# Designing a minibinder for a bacterial GRAM domain-containing protein

This site on a bacterial GRAM domain-containing protein poses a mixed chemical problem. Its strands and loops display oily side chains beside polar and charged ones, and a binder must cover the first kind without leaving the others short of water or hydrogen-bond partners.

Target sequence: MKTPFQIDERLIKQGGANLQRGIETVGGQLYLTNQRLVFESHRLNVQTGAVIIPISKIVSVKACWTKFLNIIPLLPNSISVSTSDNQIYALVVFNRNEWLSAITAQRG

Starting helical minibinder, 66 residues: DKEDEKEMALLFYAAALVVEGRKSDKKDLEKLSEKLKELAKKANGRFKDYFDQFAFLIETLIEERQ

Predicted complex (target, then binder):
Amino acid sequence: MKTPFQIDERLIKQGGANLQRGIETVGGQLYLTNQRLVFESHRLNVQTGAVIIPISKIVSVKACWTKFLNIIPLLPNSISVSTSDNQIYALVVFNRNEWLSAITAQRG
Amino acid sequence: DKEDEKEMALLFYAAALVVEGRKSDKKDLEKLSEKLKELAKKANGRFKDYFDQFAFLIETLIEERQ
């Protein structure tokens, strides 16, 4: 993980992912720590920082469909992460039930 | 303009291939993944991100067919 670790932070799970925001999509790596859910895009030379979601701000995680153009359902392999500041992050992941379980365990 | 229409048509075709992948075995999924990666290599800008996503979606199915 290129994002610096915080004090007492340790890696729990990582894997390849696609982040979808509206109709835009980008590939990258998703990391779960005991403190944060972090997405780092594969676009290494972009000035945009990682998407960082403190676990304390996550209000729900649930299974959802990956959609093309927000309309056409493709595959049931995404998770939806909702935050207390009313943001929704759709992430295409491998073995999404493992991700749902791991995130829920860290929310504790 | 006309190049964008051609790429959009290819995107809809690729989306249909992803949907067909729901029922495909691992060998066919590997062929679909290669085809989508080839389309991504030729695509520009935002179209490339969609083809890359579609290839990634097929890779999640290949992992499931283990």
């Amino acid at each position: 993980m290129k994002t610096p670790f915080q004090i007492d932070e340790r890696l729990i799970k990582q894997g390849g992912a696609n982040l979808q925001r509206g109709i835009e999509t980008v590939g990258g790596q998703l990391y779960l720590t005991n403190q944060r859910l972090v997405f780092e895009s594969h676009r290494l030379n972009v000035q945009t920082g990682a998407v960082i979601i403190p676990i304390s701000k996550i209000v729900s995680v649930k299974a959802c469909w990956t959609k093309f153009l927000n309309i056409i359902p493709l595959l049931p392999n995404s998770i939806s992460v909702s935050t207390s500041d009313n943001q929704i992050y759709a992430l295409v992941v491998f073995n999404r039930n493992e991700w749902l379980s791991a995130i829920t365990a860290q929310r504790g | 303009d006309k190049e964008d229409e051609k790429e959009m048509a290819l995107l809809f075709y690729a989306a249909a291939l992803v949907v067909e992948g729901r029922k495909s075995d691992k060998k066919d999924l590997e062929k679909l993944s290669e085809k989508l990666k080839e389309l991504a290599k030729k695509a520009n800008g935002r179209f490339k991100d969609y083809f890359d996503q579609f290839a990634f979606l097929i890779e999640t199915l290949i992992e499931e067919r283990q």

Every structure and binding outcome here is computationally predicted, not measured. Each variant is made from, and compared with, the best design so far, called the reference. Substitutions are always in the binder.

## Phe12His/Phe56Val/Leu57Ile

Would Phe12His/Phe56Val/Leu57Ile hurt how this binder sticks to the target?

Result: Yes, it is predicted to hurt badly. In the reference, Phe12 on helix 1 touches target Phe68, Leu69 and Ile72, while Phe56 and Leu57 on helix 3 surround target Val92. The variant cannot be placed reliably, so poorer hydrophobic packing is only an inference.

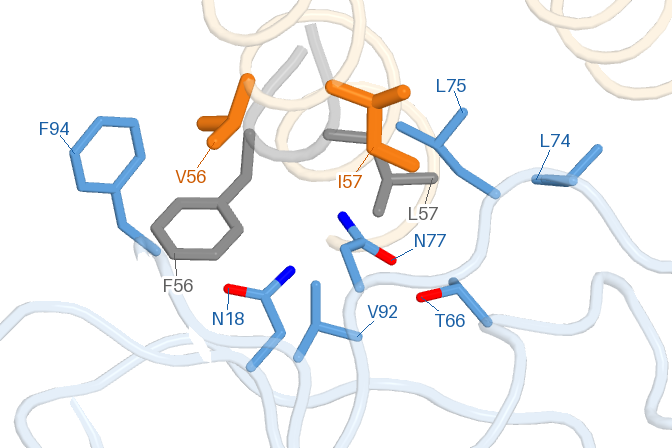
Leu57Ile and Phe56Val near target Leu75, Val92 and Phe94, with old side chains gray, new ones orange and target residues blue. The close-ups each come from a single predicted structure, whose polar contacts are dashed; some don't hold up in repeat predictions, and the text doesn't count them.

## Val18Ile/Phe54Tyr

Statement: Val18Ile/Phe54Tyr would impair recognition of the target. True?

Result: True, predicted recognition is severely impaired. Val18 on helix 1 normally meets target Leu75, and Phe54 on helix 3 meets target Phe68 and Leu74. Extra bulk or a hydroxyl may suit this oily patch poorly, but no dependable complex emerges to check.

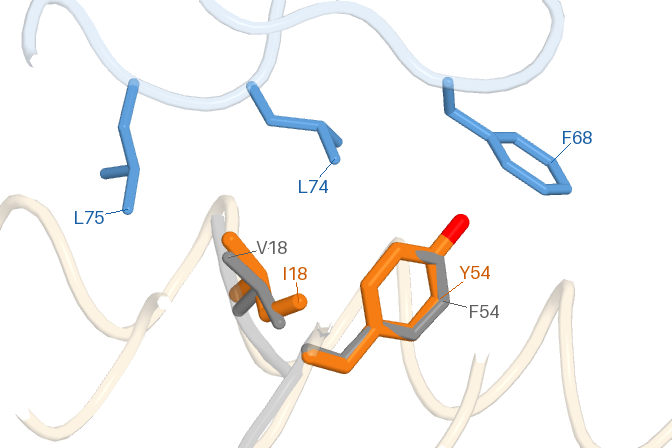
Phe54Tyr and Val18Ile near target Phe68, Leu74 and Leu75.

## Tyr50Asp/Phe56Ser/Glu63Asp

True or false: with Tyr50Asp/Phe56Ser/Glu63Asp, the binder no longer binds as well as the reference.

Result: True, it is predicted to bind less well. On helix 3, Asp50 hydrogen-bonds to target Thr25 but gives up tyrosine's contacts with target Ile23 and Phe68. Ser56 only grazes target Phe94, and Asp63 leaves it. The smaller side chains probably cover too little surface.

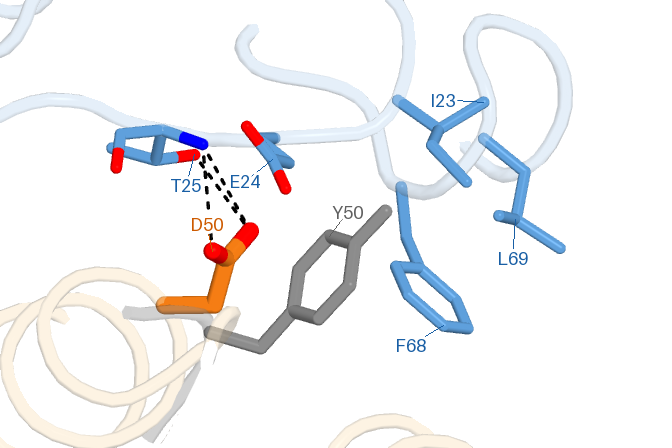
Tyr50Asp near target Ile23, Thr25 and Phe68.

## Arg22Ser/Tyr50Leu

Does Arg22Ser/Tyr50Leu damage binding?

Result: It does; modelled binding suffers. Ser22 on helix 1 loses arginine's contact with target Trp65 and its hydrogen bonds to the target backbone. Leu50 touches only target Thr25 and lacks a hydroxyl for hydrogen bonding. Either loss could matter.

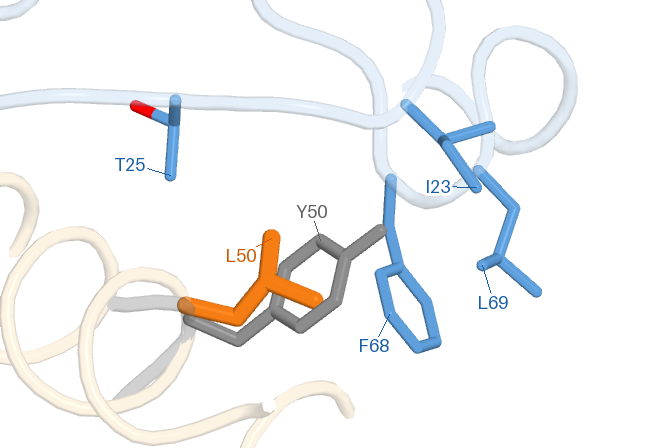
Tyr50Leu near target Ile23, Thr25 and Phe68.

## Glu59Asp/Glu63Arg

How does the Glu59Asp/Glu63Arg variant compare with the reference in affinity?

Result: It is predicted to outperform the reference, and replaces it. Both helix 3 positions still rest against target Phe94. Elsewhere, binder Arg46 gains a salt bridge to target Glu24 and binder Arg22 reaches target Leu75, so the benefit may be indirect.

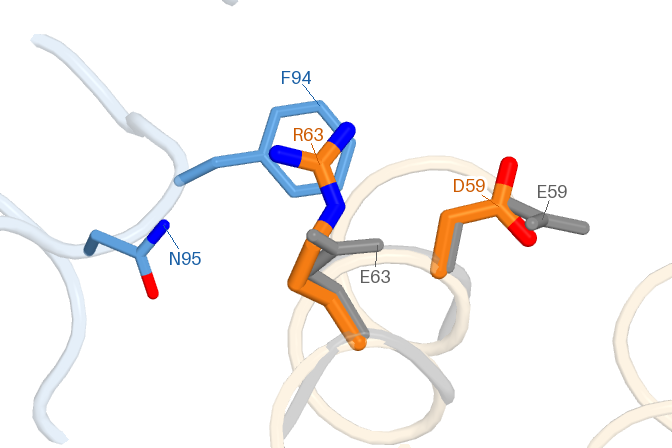
Glu63Arg and Glu59Asp near target Phe94 and Asn95.

## Asp49Tyr/Tyr50His/Phe56Tyr

Does Asp49Tyr/Tyr50His/Phe56Tyr compromise recognition?

Result: Yes, computed recognition is badly compromised. Helix 3 loses the charge that pairs Asp49 with target Arg43, shortens the ring facing target Phe68 and adds a hydroxyl where Phe56 covers target Gly16 and Ala17. Without a trustworthy pose, the cause stays unresolved.

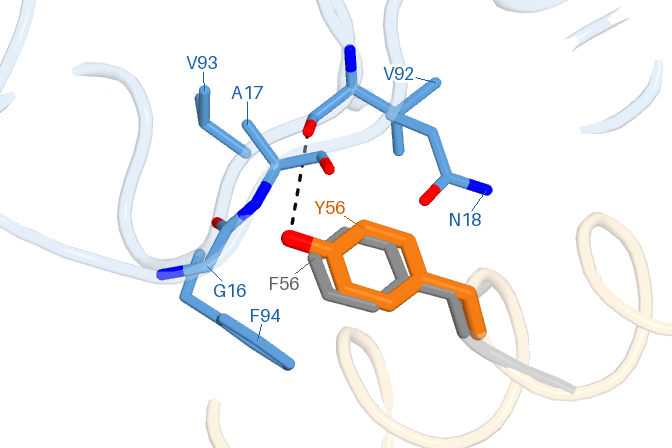
Phe56Tyr near target Gly16, Ala17, Val92 and Phe94.

## Arg22Asn/Asp49Ala

Would Arg22Asn/Asp49Ala hurt the binder's hold on the target?

Result: Yes, it is expected to hurt greatly. Asn22 keeps target Leu75 but loses Trp65, and Ala49 cannot pair with target Arg43. Binder Arg46 also loses its salt bridge, suggesting that weaker charge pairing contributes.

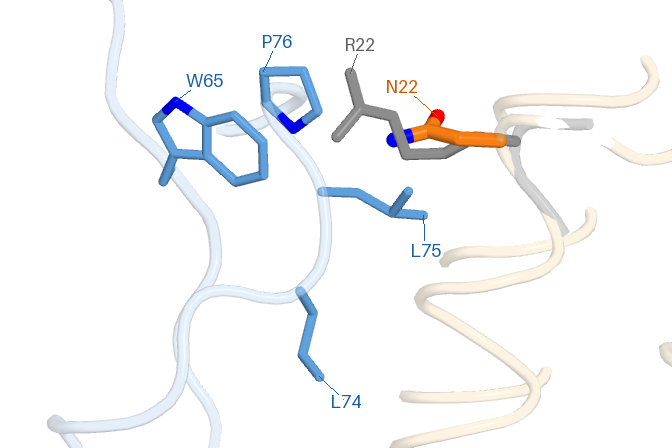
Arg22Asn near target Trp65 and Leu75.

## Phe12Tyr/Asp49Ala

Statement: Phe12Tyr/Asp49Ala would impair recognition. True?

Result: True, predicted recognition falls sharply. Tyr12 keeps phenylalanine's partners, whereas Ala49 only brushes target Thr25, and the salt bridges to target Arg43 and Glu24 disappear again. This implicates Asp49Ala without excluding a cost from the new hydroxyl.

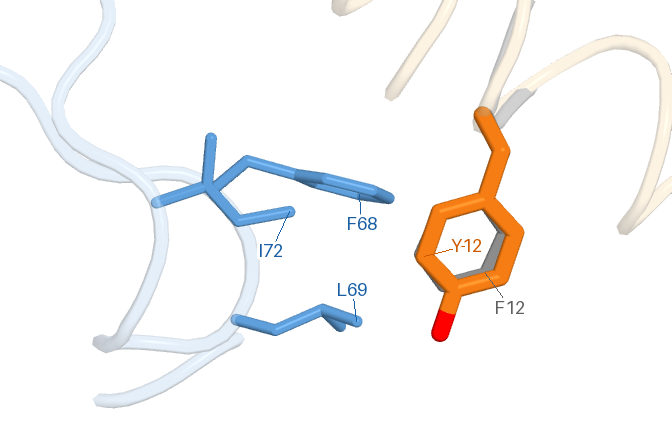
Phe12Tyr near target Phe68, Leu69 and Ile72.

## Val19Tyr/Leu57His

True or false: with Val19Tyr/Leu57His, the binder no longer binds as well as the reference.

Result: True, it is modelled to bind far less well. Tyr19 on helix 1 keeps target Leu74 and adds Trp65, but His57 loses leucine's contacts with target Leu74 and Leu75. Either ring may fit awkwardly.

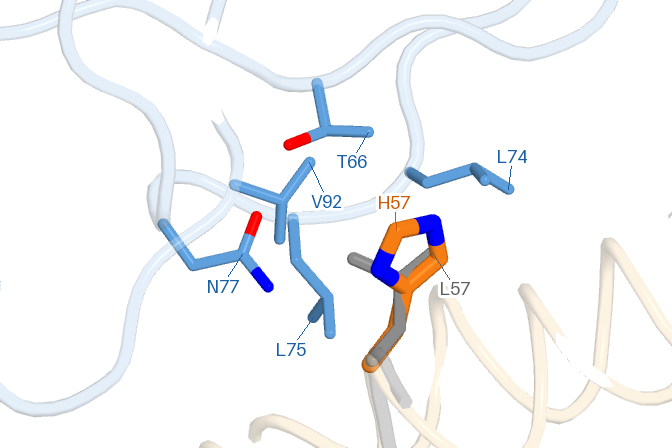
Leu57His near target Thr66, Leu74, Leu75 and Val92.

## Asp49Tyr/Gln53Met

Does Asp49Tyr/Gln53Met damage binding?

Result: It does; predicted binding suffers. Tyr49 replaces the salt bridge to target Arg43 with a hydrogen bond. Met53 on helix 3 touches target Asn18, Gln20 and Thr25 without glutamine's hydrogen bonds. Binder Arg46 also loses its salt bridge, so charge pairing may again matter.

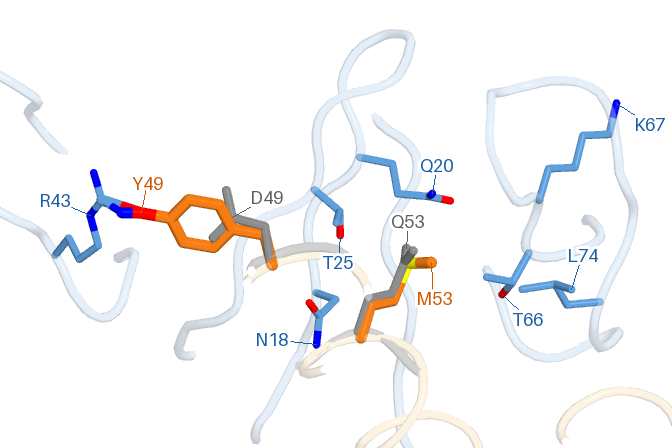
Gln53Met and Asp49Tyr near target Asn18, Gln20, Thr25 and Arg43.

## Ala14Met/Gln53Leu/Leu57Asn

How does the Ala14Met/Gln53Leu/Leu57Asn variant compare with the reference in affinity?

Result: Its predicted affinity is higher, and it becomes the reference. Leu53 lies against target Asn18 and Thr25, so glutamine's hydrogen bonds are dispensable here. Asn57 gives up target Leu74 and Val92 but hydrogen-bonds to target Asn77, which may repay burying its amide. Met14 on helix 1 makes no lasting target contact. No single substitution can take the credit.

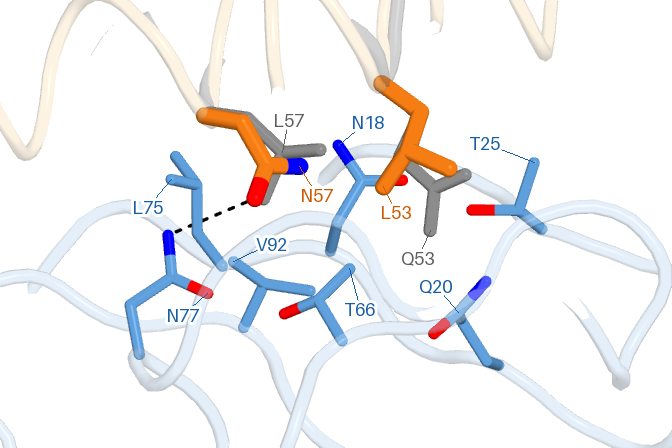
Gln53Leu and Leu57Asn near target Asn18, Thr25, Leu75 and Asn77.

## Val18Leu/Thr60Leu

Does Val18Leu/Thr60Leu compromise recognition?

Result: Yes, predicted recognition is severely compromised. In the reference, Val18 touches target Leu75, while Thr60 on helix 3 hydrogen-bonds to target Asn77 and touches Phe94. Leucine removes that hydroxyl and might crowd either position, though the variant's placement is too uncertain to tell.

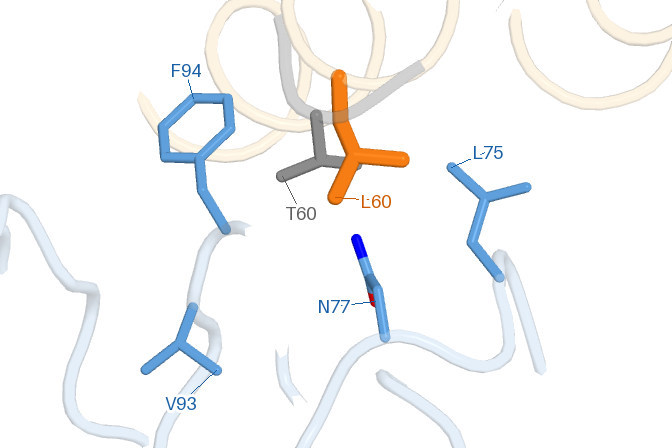
Thr60Leu near target Leu75, Asn77 and Phe94.

## Val19Ile/Lys26Ile

Would Val19Ile/Lys26Ile hurt how this binder sticks?

Result: No, it is predicted to help, and this variant becomes the reference. Ile19 touches target Leu74 as valine does, and position 26 on helix 2 has no steady target contact before or after. The contacts do not explain the gain.

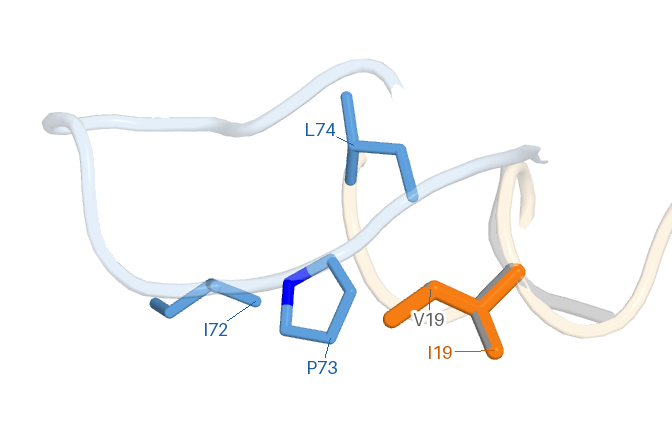
Val19Ile near target Ile72, Pro73 and Leu74.

## Asp28Gln/Thr60Ala

Statement: Asp28Gln/Thr60Ala would impair recognition. True?

Result: True, modelled recognition is impaired. Position 28 on helix 2 stays out of the interface. Ala60 still touches target Phe94 but cannot hydrogen-bond to Asn77, a plausible cause. Binder Phe12 also loses target Ile72.

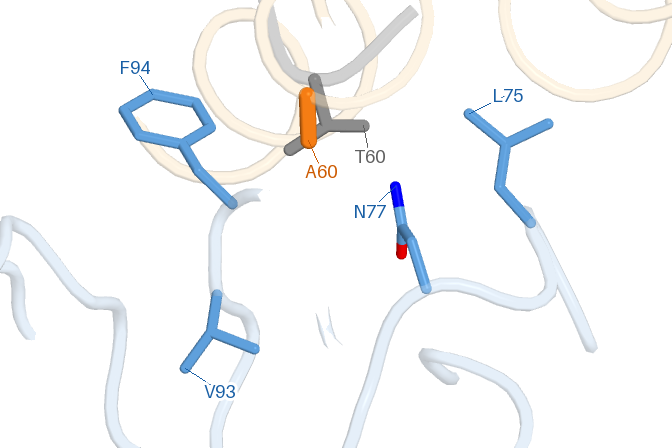
Thr60Ala near target Asn77 and Phe94.

## Phe47Tyr/Thr60Ala

True or false: with Phe47Tyr/Thr60Ala, the binder no longer binds as well as the reference.

Result: True, it is expected to bind less well. Neither ring at position 47 on helix 3 engages the target steadily, and Ala60 again lacks the bond to target Asn77. The repeated decline points toward threonine's hydroxyl, although Thr60Ala is not tested alone.

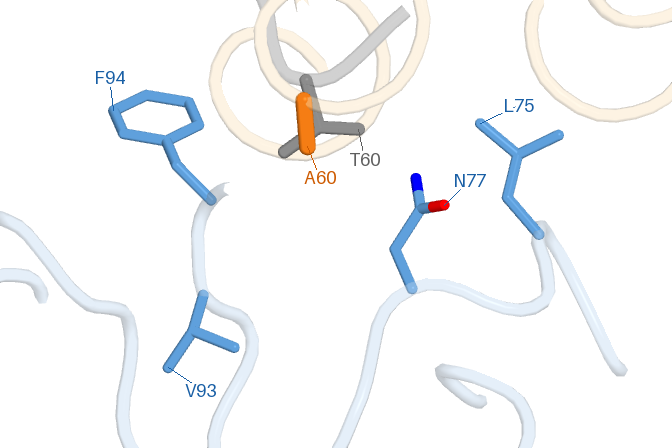
Thr60Ala near target Leu75, Asn77, Val93 and Phe94.

## Tyr50Asn/Thr60Ala

Does Tyr50Asn/Thr60Ala damage binding?

Result: It does; computed binding suffers heavily, and no convincing complex forms. In the reference, Tyr50 hydrogen-bonds to the backbone of target Ile23 and touches target Thr25, Phe68 and Leu69. Asparagine probably cannot span these partners, compounding the loss of the Thr60 hydroxyl.

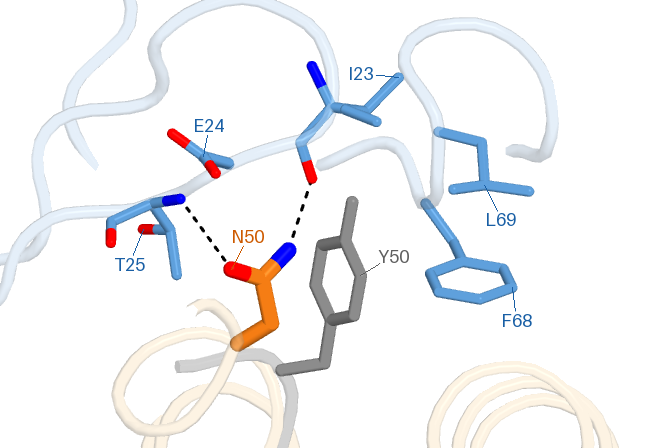
Tyr50Asn near target Ile23, Thr25, Phe68 and Leu69.

## What this target wants from a binder

The best design carries Ala14Met/Val19Ile/Lys26Ile/Gln53Leu/Leu57Asn/Glu59Asp/Glu63Arg. It is predicted to bind far better than the starting design, with a confidently modelled interface.

Its sequence: DKEDEKEMALLFYMAALVIEGRKSDIKDLEKLSEKLKELAKKANGRFKDYFDLFAFNIDTLIRERQ

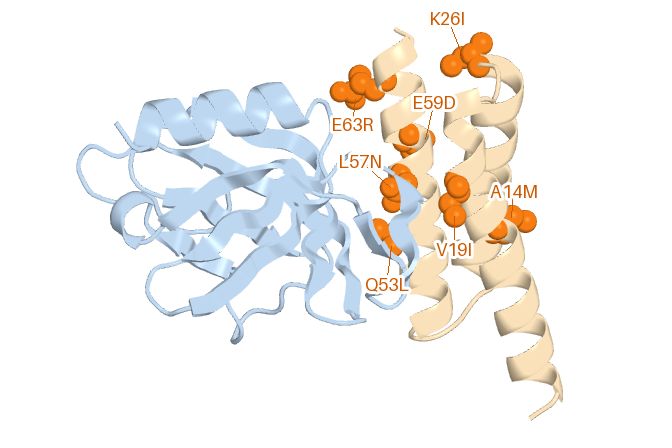
The final complex, with the target pale blue, the binder pale orange and side chains that differ from the start as orange spheres.

The predictions favor hydrophobic cover from helices 1 and 3. Binder Leu11, Phe12, Ala15 and Phe54 gather around target Phe68, while binder Val18, Ile19, Leu61 and the long Arg22 side chain cover target Leu74 and Leu75. Binder Phe56 spans target Gly16, Val92 and Phe94, and binder Asp59 and Arg63 also meet that last ring.

They also favor specific polar groups on the binder: Asp49 for target Arg43, Tyr50 for the backbone of target Ile23, and Thr60 for target Asn77. Binder Asn57 shares that partner and is favored together with Leu53 and Met14.

The predictions argue against shrinking binder Arg22, Tyr50 or Phe56, neutralizing Asp49, removing the Thr60 hydroxyl, or making the interface phenylalanines more polar. Because every variant combines substitutions, these preferences for individual positions remain inferences.